The target was a bacterial DUF507 family protein, or possibly one domain of it: MDSIKDIVLDIFRRYAYGAPEDIIDRIERTAGLELDAVTPENAEPFLEAVRVELSAVMEGWKATFVTGVLRQLINKRINV

The starting binder was an antibody Fv, with a heavy and a light chain: VH: EVQLVESGGGLVQPGGSLRLSCAASGFTFSEAAIHWVRQAPGKGLEWVASINSLIGKTSYADSVKGRFTISADTSKNTAYLQMNSLRAEDTAVYYCAREDLGTGSSSSRDDRSIYWGQGTLVTVSS VL: DIQMTQSPSSLSASVGDRVTITCRASQSISNYLAWYQQKPGKAPKLLIYSASSLQSGVPSRFSGSRSGTDFTLTISSLQPEDFATYYCQQYKVDPWTFGQGTKVEIK

This is the structural model for those sequences.
Amino acid sequence: MDSIKDIVLDIFRRYAYGAPEDIIDRIERTAGLELDAVTPENAEPFLEAVRVELSAVMEGWKATFVTGVLRQLINKRINV
Amino acid sequence: EVQLVESGGGLVQPGGSLRLSCAASGFTFSEAAIHWVRQAPGKGLEWVASINSLIGKTSYADSVKGRFTISADTSKNTAYLQMNSLRAEDTAVYYCAREDLGTGSSSSRDDRSIYWGQGTLVTVSS
Amino acid sequence: DIQMTQSPSSLSASVGDRVTITCRASQSISNYLAWYQQKPGKAPKLLIYSASSLQSGVPSRFSGSRSGTDFTLTISSLQPEDFATYYCQQYKVDPWTFGQGTKVEIK
């Protein structure tokens, strides 16, 4: 059973290759929240931080895609 | 030039209310987080609240949750701290601070710093 | 919440001395650490951000460094105007947390 942090790292490895090495740290800072502290209540602000930070370093459609995949997986884990 | 000017401080009785303002110039709120930090006389710095309009998030210190509300009016480039049910321990200089969240790091952007206002004094006393 | 442990609480030094102030985070904060100088009655003045980046207009005698969760502010040659209280601050996550301060007194 994967943590939300593991899900984010896996999806970034698969679909966000080429992002800066510190992209996760930047997302955490923008959200004001560590990956380990993501909950149902803060998932949407966190996902918006993902979209914003990725949009600065990749094409907008790709950032939206990665964010969308993360949303689906986080929602599936929370609901399951 | 980034400037932050706090206003609205003053003397208020316990249980009273005040609204602080943080008027900003030299940046847009859409790429920044605004924080309120306070300092009681002779004490250290304590974070109070933040509003991040970029991601639609507000956050509060446990000591002020339910009593204080942070908000922003982007048309006036101003953030607010509504303080209700004030207590003596809320007496402090209140600073607003702007955190530059800047998106992207692949260009010449290296200005991720924090700008502070001069503060406004709030005194809660009978 | 991330605890910031700052040391020493105070120090006395002579003009020209090398002064070192340390700050330890209770967990990883990456490079999201700032150093401030504060004089009585004034707002904190940013010296260092991102652990080691010198803020514009700050003298080059100030520097910051990081080793894991340990952070250091160094003043290479203390000047009379450096009498102040210094704070570290993490800004990786909310709530922002600050060290308790180091009062630097000039002999």

The site was a mostly helical patch of the target, covering D25 to E34 and several residues from N42 to E53. Binder residues are marked heavy or light and numbered sequentially along each chain, not by an antibody scheme; unmarked residues are the target's. Every structure and binding outcome here is a computer prediction, not a measurement.

Trial 1 made heavy E99D, in CDR-H3, and the design ranked higher than the start. The shorter acid kept the salt bridge with R29, while light S30 lost a hydrogen bond to D25. Aspartate may hold that bridge with less flexibility, but the contacts did not explain the gain. The mutation was carried forward.

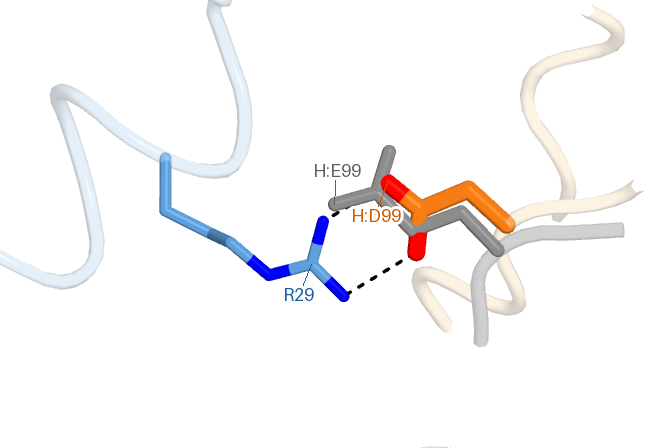
Heavy E99D beside R29, with the old side chain in gray, the new one in orange and target residues in blue. Only one of the repeated predictions is pictured each time, with dashes for its possible hydrogen bonds; the text counts only contacts that most of the models share.

Trial 2 paired heavy K57H in CDR-H2 with light D94S in CDR-L3, and computed binding fell sharply. The lysine had hydrogen-bonded to the backbone of A31 and rested on P45, while light D94 had made a backbone-to-backbone hydrogen bond with G32. The variant could not be placed reliably on the target, so neither mutation could be singled out. Both were dropped.

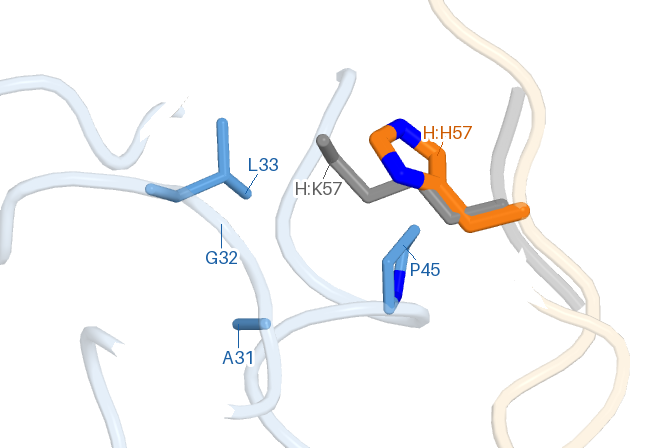
Heavy K57H with target A31, G32, L33 and P45.

Trial 3 combined light S30D in CDR-L1 with light Y91W in CDR-L3, and ranked far lower than the best design so far. Where the serine had lain against D25, the aspartate put a negative charge near both D25 and E28. The tryptophan kept the tyrosine's packing on R29 and added a backbone hydrogen bond to it. The pose shifted, however: light K92 lost its salt bridge and packing with D25, and heavy I55 left P45. Charge repulsion was a plausible cause, though the larger ring may have contributed. Neither mutation stayed.

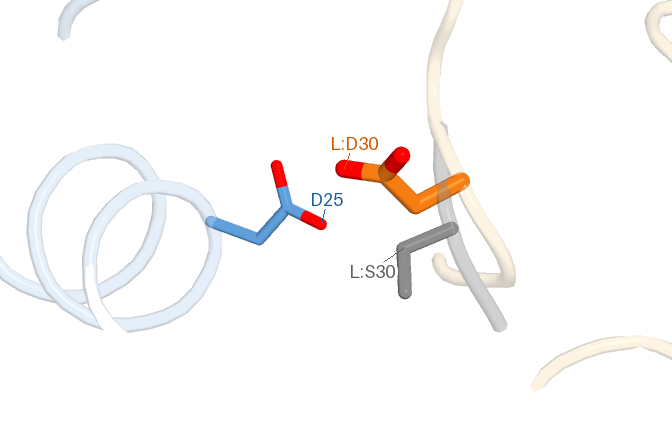
Light S30D next to target D25.

Trial 4 tried heavy S105N in CDR-H3, and predicted binding hardly moved. The serine had no lasting contact with the target and the asparagine only grazed A56, so there was probably little to gain or lose. It was not kept.

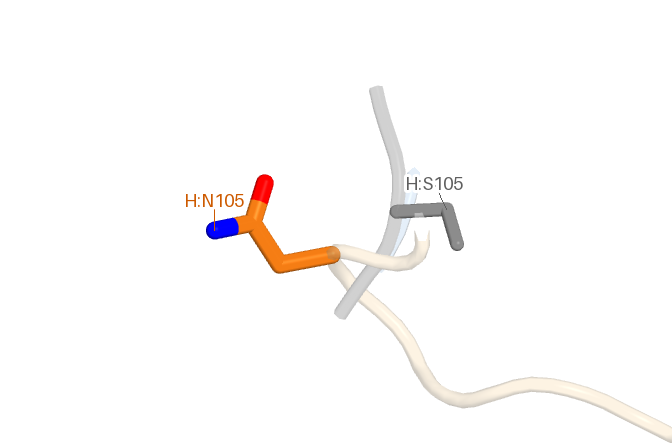
Heavy S105N, with no target residue near enough to draw.

Trial 5 brought heavy T103L in CDR-H3 together with light Y32T in CDR-L1, and the design was predicted to bind much more weakly. The leucine sat on V52 as the threonine had. Light Y32 had covered both D25 and R29, but its small replacement reached only R29, and light S30 and light K92 also stopped packing on D25. New hydrogen bonds, from light S30 to D25 and a backbone one between heavy R109 and R26, did not compensate. Losing the ring seemed the likelier cause, and the pair was discarded.

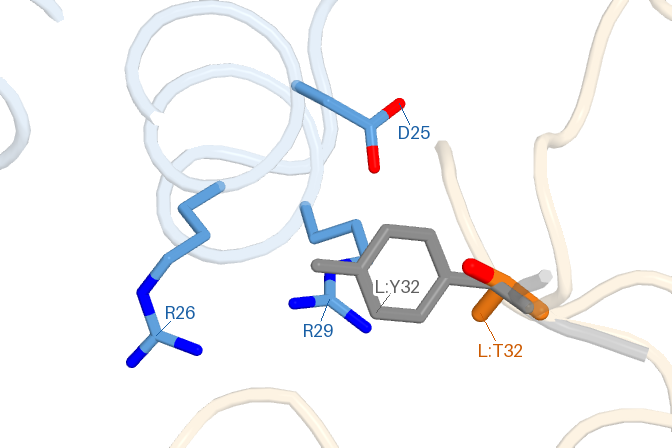
Light Y32T with target D25, R26 and R29.

Trial 6 made heavy I55S, light Y32F and light V93F, which ranked far lower and gave no trustworthy pose. Heavy I55, in CDR-H2, had nestled among T30, A31, P45, E48 and A49, a surface that a small polar serine would be expected to cover poorly. Light V93 had lain against G32 and L33, where phenylalanine might be too bulky, and light Y32 had lost only its hydroxyl. The effects could not be separated, and none of the mutations was retained.

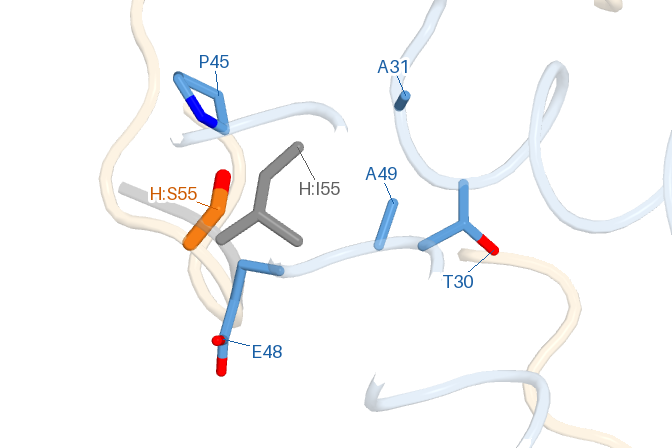
Heavy I55S, overlaid on the earlier design's pose, with target T30, A31, P45, E48 and A49.

Trial 7 tested heavy N52Q in CDR-H2 with heavy G102F in CDR-H3; computed binding went down steeply, again without a dependable pose. The asparagine had hydrogen-bonded to the backbone of T30, a bond that a longer amide might overshoot. The glycine had no stable contact, though a large ring could have reshaped its loop. Both were set aside.

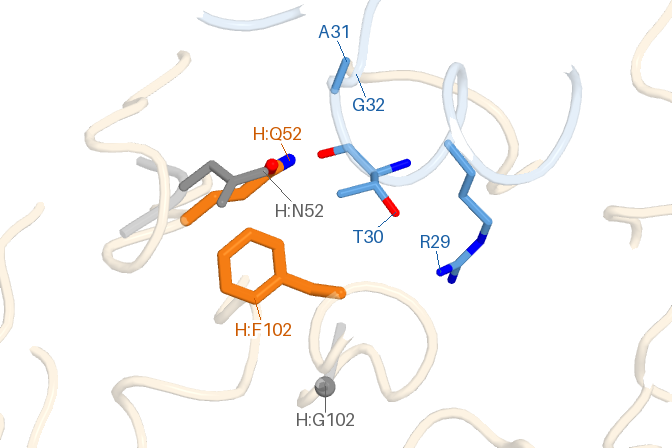
Heavy N52Q and heavy G102F with target R29, T30, A31 and G32.

Trial 8 introduced heavy N52Y, heavy R112Y and light Q27L, which together were predicted to weaken binding. Heavy Y52 traded the hydrogen bond to T30 for packing along T30, A31 and G32, and light L27 gave up the glutamine's hydrogen bond to E34. Heavy Y112 removed a positive charge near R29 but only brushed that residue. Elsewhere, heavy K57 gained a hydrogen bond to the G32 backbone, while light S30 came off D25 and light K92 off R29. The lost hydrogen bonds may have outweighed the charge relief, and the set was dropped.

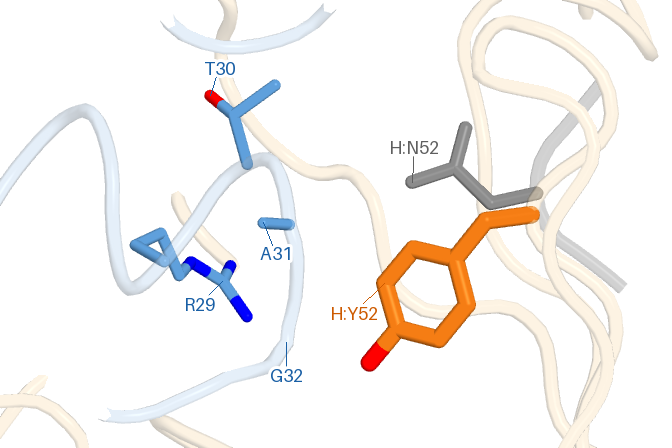
Heavy N52Y with target R29, T30, A31 and G32.

Trial 9, heavy G56A with heavy D100N, ranked about level with the best design so far. Before and after, heavy position 56 made only glancing contact with P45, as did heavy position 100 with R29. Such peripheral positions apparently tolerated small changes. Neither was adopted.

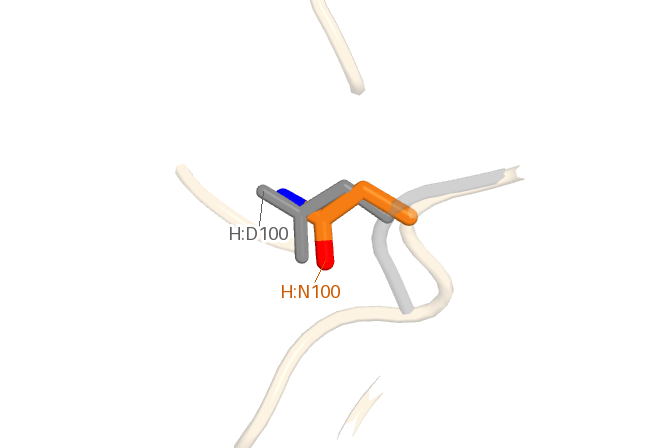
Heavy D100N, with no target residue within drawing range.

Trial 10 made heavy T58I, heavy G102Q and heavy S105Y, and computed binding went up. None of these positions, in CDR-H2 and CDR-H3, touched the target consistently before or after, so the contacts offered no explanation. An effect on loop shape was possible. All three were carried forward.

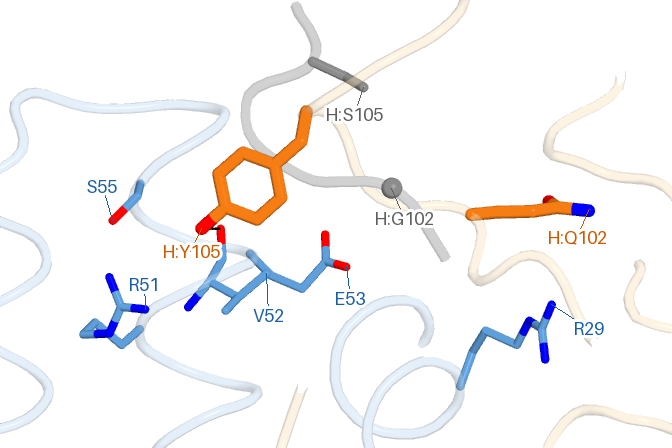
Heavy S105Y and heavy G102Q with target R29, R51, V52, E53 and S55.

Trial 11 combined heavy K57L with light D94N, and the result was predicted to bind more tightly. The leucine gave up the lysine's hydrogen bond to A31 but packed against L33 as well as P45, both nonpolar partners. Light N94 preserved the backbone bond with G32 while shedding a negative charge. Heavy T103 slipped off V52, and light K92 off R29. A better hydrophobic match may have helped, though the credit belonged to the pair, which joined the best design so far.

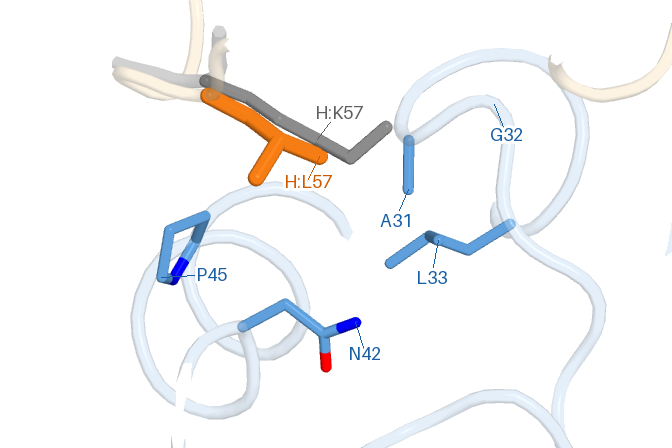
Heavy K57L with target A31, G32, L33, N42 and P45.

Trial 12 made light Y32K alone, and it ranked far lower. The lysine still lay against R29, but light K92 lost its packing on D25. A flexible, positive side chain was probably a poor substitute for a flat ring beside an arginine. The tyrosine stayed.

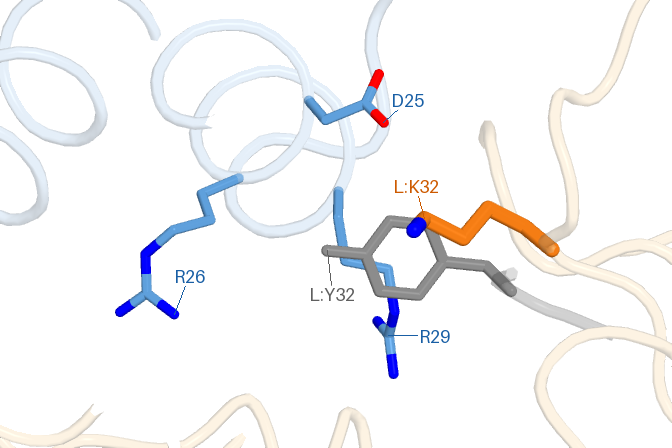
Light Y32K with target D25, R26 and R29.

Trial 13 tried light Y32F, leaving predicted binding essentially unchanged. Phenylalanine kept the packing on R29 and also reached D25. This suggested that the ring mattered and the hydroxyl did not, and that this mutation was unlikely to explain trial 6 by itself. With no clear gain, it was not kept.

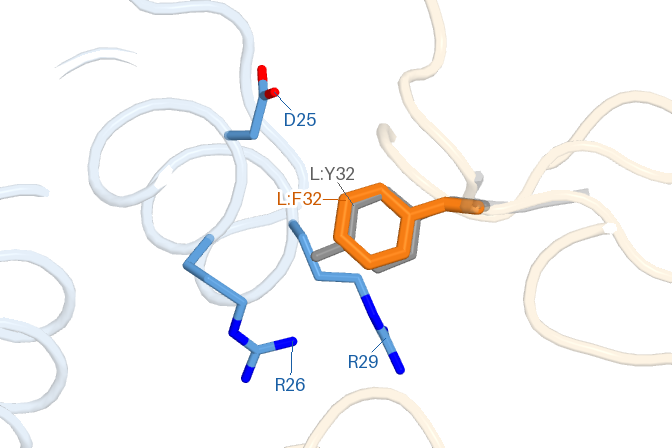
Light Y32F with target D25, R26 and R29.

Trial 14 paired heavy S108G with light Y32F, and the ranking stayed about the same. The phenylalanine again covered D25 and R29, and heavy position 108, in CDR-H3, made no sustained contact as either residue. The glycine thus appeared neutral, and neither mutation was taken up.

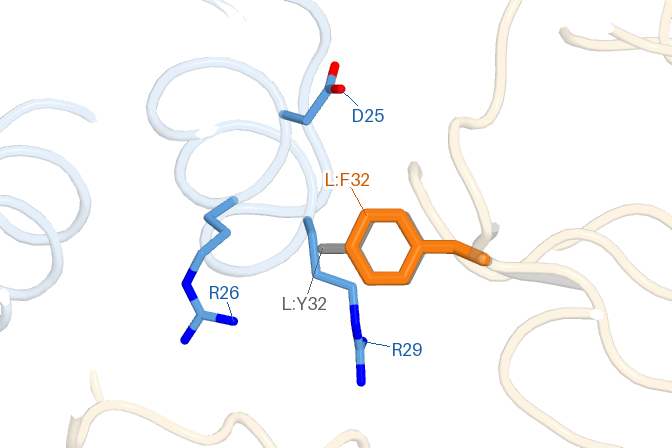
Light Y32F, in the variant also carrying heavy S108G, with target D25, R26 and R29.

Trial 15 made heavy I55F, heavy L57F and light Y32Q, which were predicted to weaken binding greatly. No credible pose emerged. Heavy I55 had fitted against A31, P45, E48 and A49, with heavy L57 on L33 and P45, so two rings may have crowded that surface. Glutamine also removed the ring beside R29. All three were discarded.

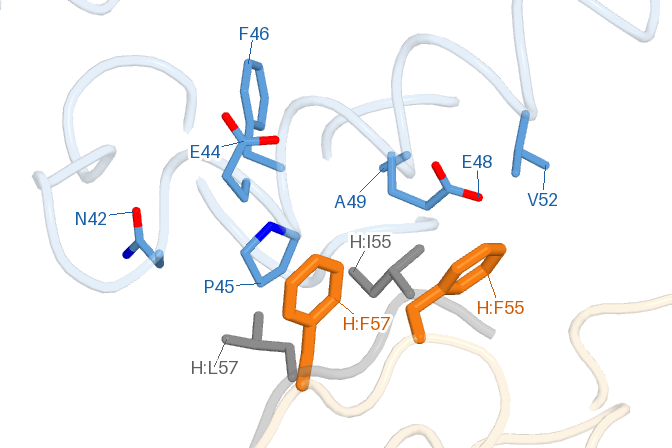
Heavy I55F and heavy L57F, overlaid on the earlier design's pose, with target N42, E44, P45, F46, E48, A49 and V52.

Trial 16 combined heavy I55L, light Y32W and light K92S; computed binding dropped a long way, and the pose was again uncertain. Serine could not replace the salt bridges of light K92 with D25 and E28. Leucine also changed the shape offered to the patch around P45, and tryptophan enlarged the ring on R29. Any of these could have contributed, and none was kept.

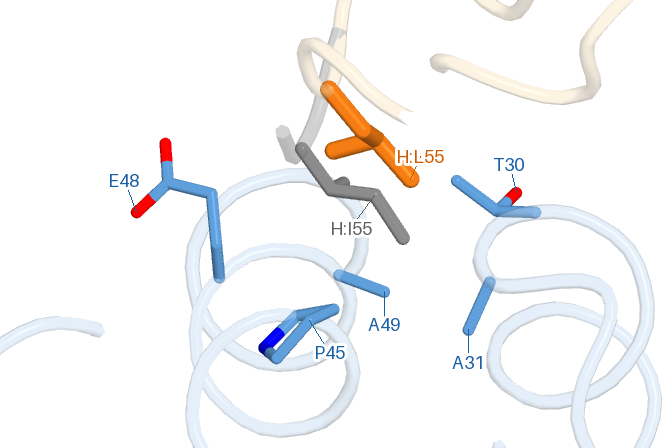
Heavy I55L with target T30, A31, P45, E48 and A49.

The best design overall came from trial 11 and carried heavy K57L, T58I, E99D, G102Q and S105Y, plus light D94N. It ranked far higher than the start, with a confidently predicted interface: VH: EVQLVESGGGLVQPGGSLRLSCAASGFTFSEAAIHWVRQAPGKGLEWVASINSLIGLISYADSVKGRFTISADTSKNTAYLQMNSLRAEDTAVYYCARDDLQTGYSSSRDDRSIYWGQGTLVTVSS VL: DIQMTQSPSSLSASVGDRVTITCRASQSISNYLAWYQQKPGKAPKLLIYSASSLQSGVPSRFSGSRSGTDFTLTISSLQPEDFATYYCQQYKVNPWTFGQGTKVEIK

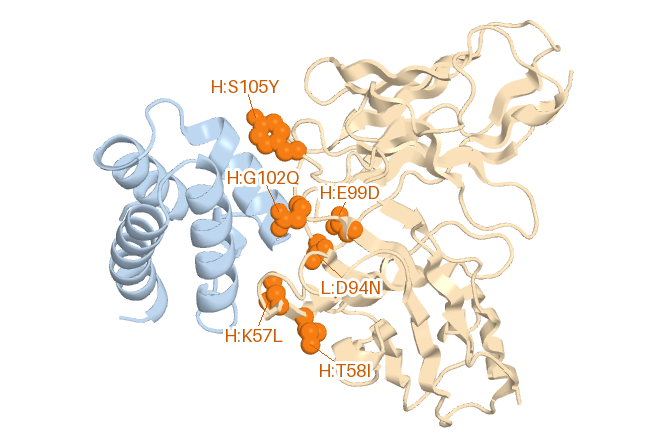
The final complex, with the target in pale blue, the binder in pale orange and side chains that differ from the start as orange spheres.

The predictions favored a binder that surrounded R29, with a short acid at heavy 99, a backbone hydrogen bond from heavy 100, and rings at light 32 and 91. At light 32, tyrosine and phenylalanine served about equally. Light K92 supplied a positive charge for D25 and E28, while the surface around A31, L33, P45 and A49 suited medium-sized aliphatic side chains, heavy I55 and heavy L57. Light V93 lay along G32 to E34, and hydrogen bonds tied heavy N52 to the T30 backbone, light N94 to the G32 backbone and light Q27 to E34.

The clearest thing to avoid was lysine in place of the ring at light 32. Less certainly, because they came in combinations, the predictions also disfavored other non-aromatic residues there, an acid at light 30 facing D25 and E28, and replacing heavy N52, heavy I55 or light K92.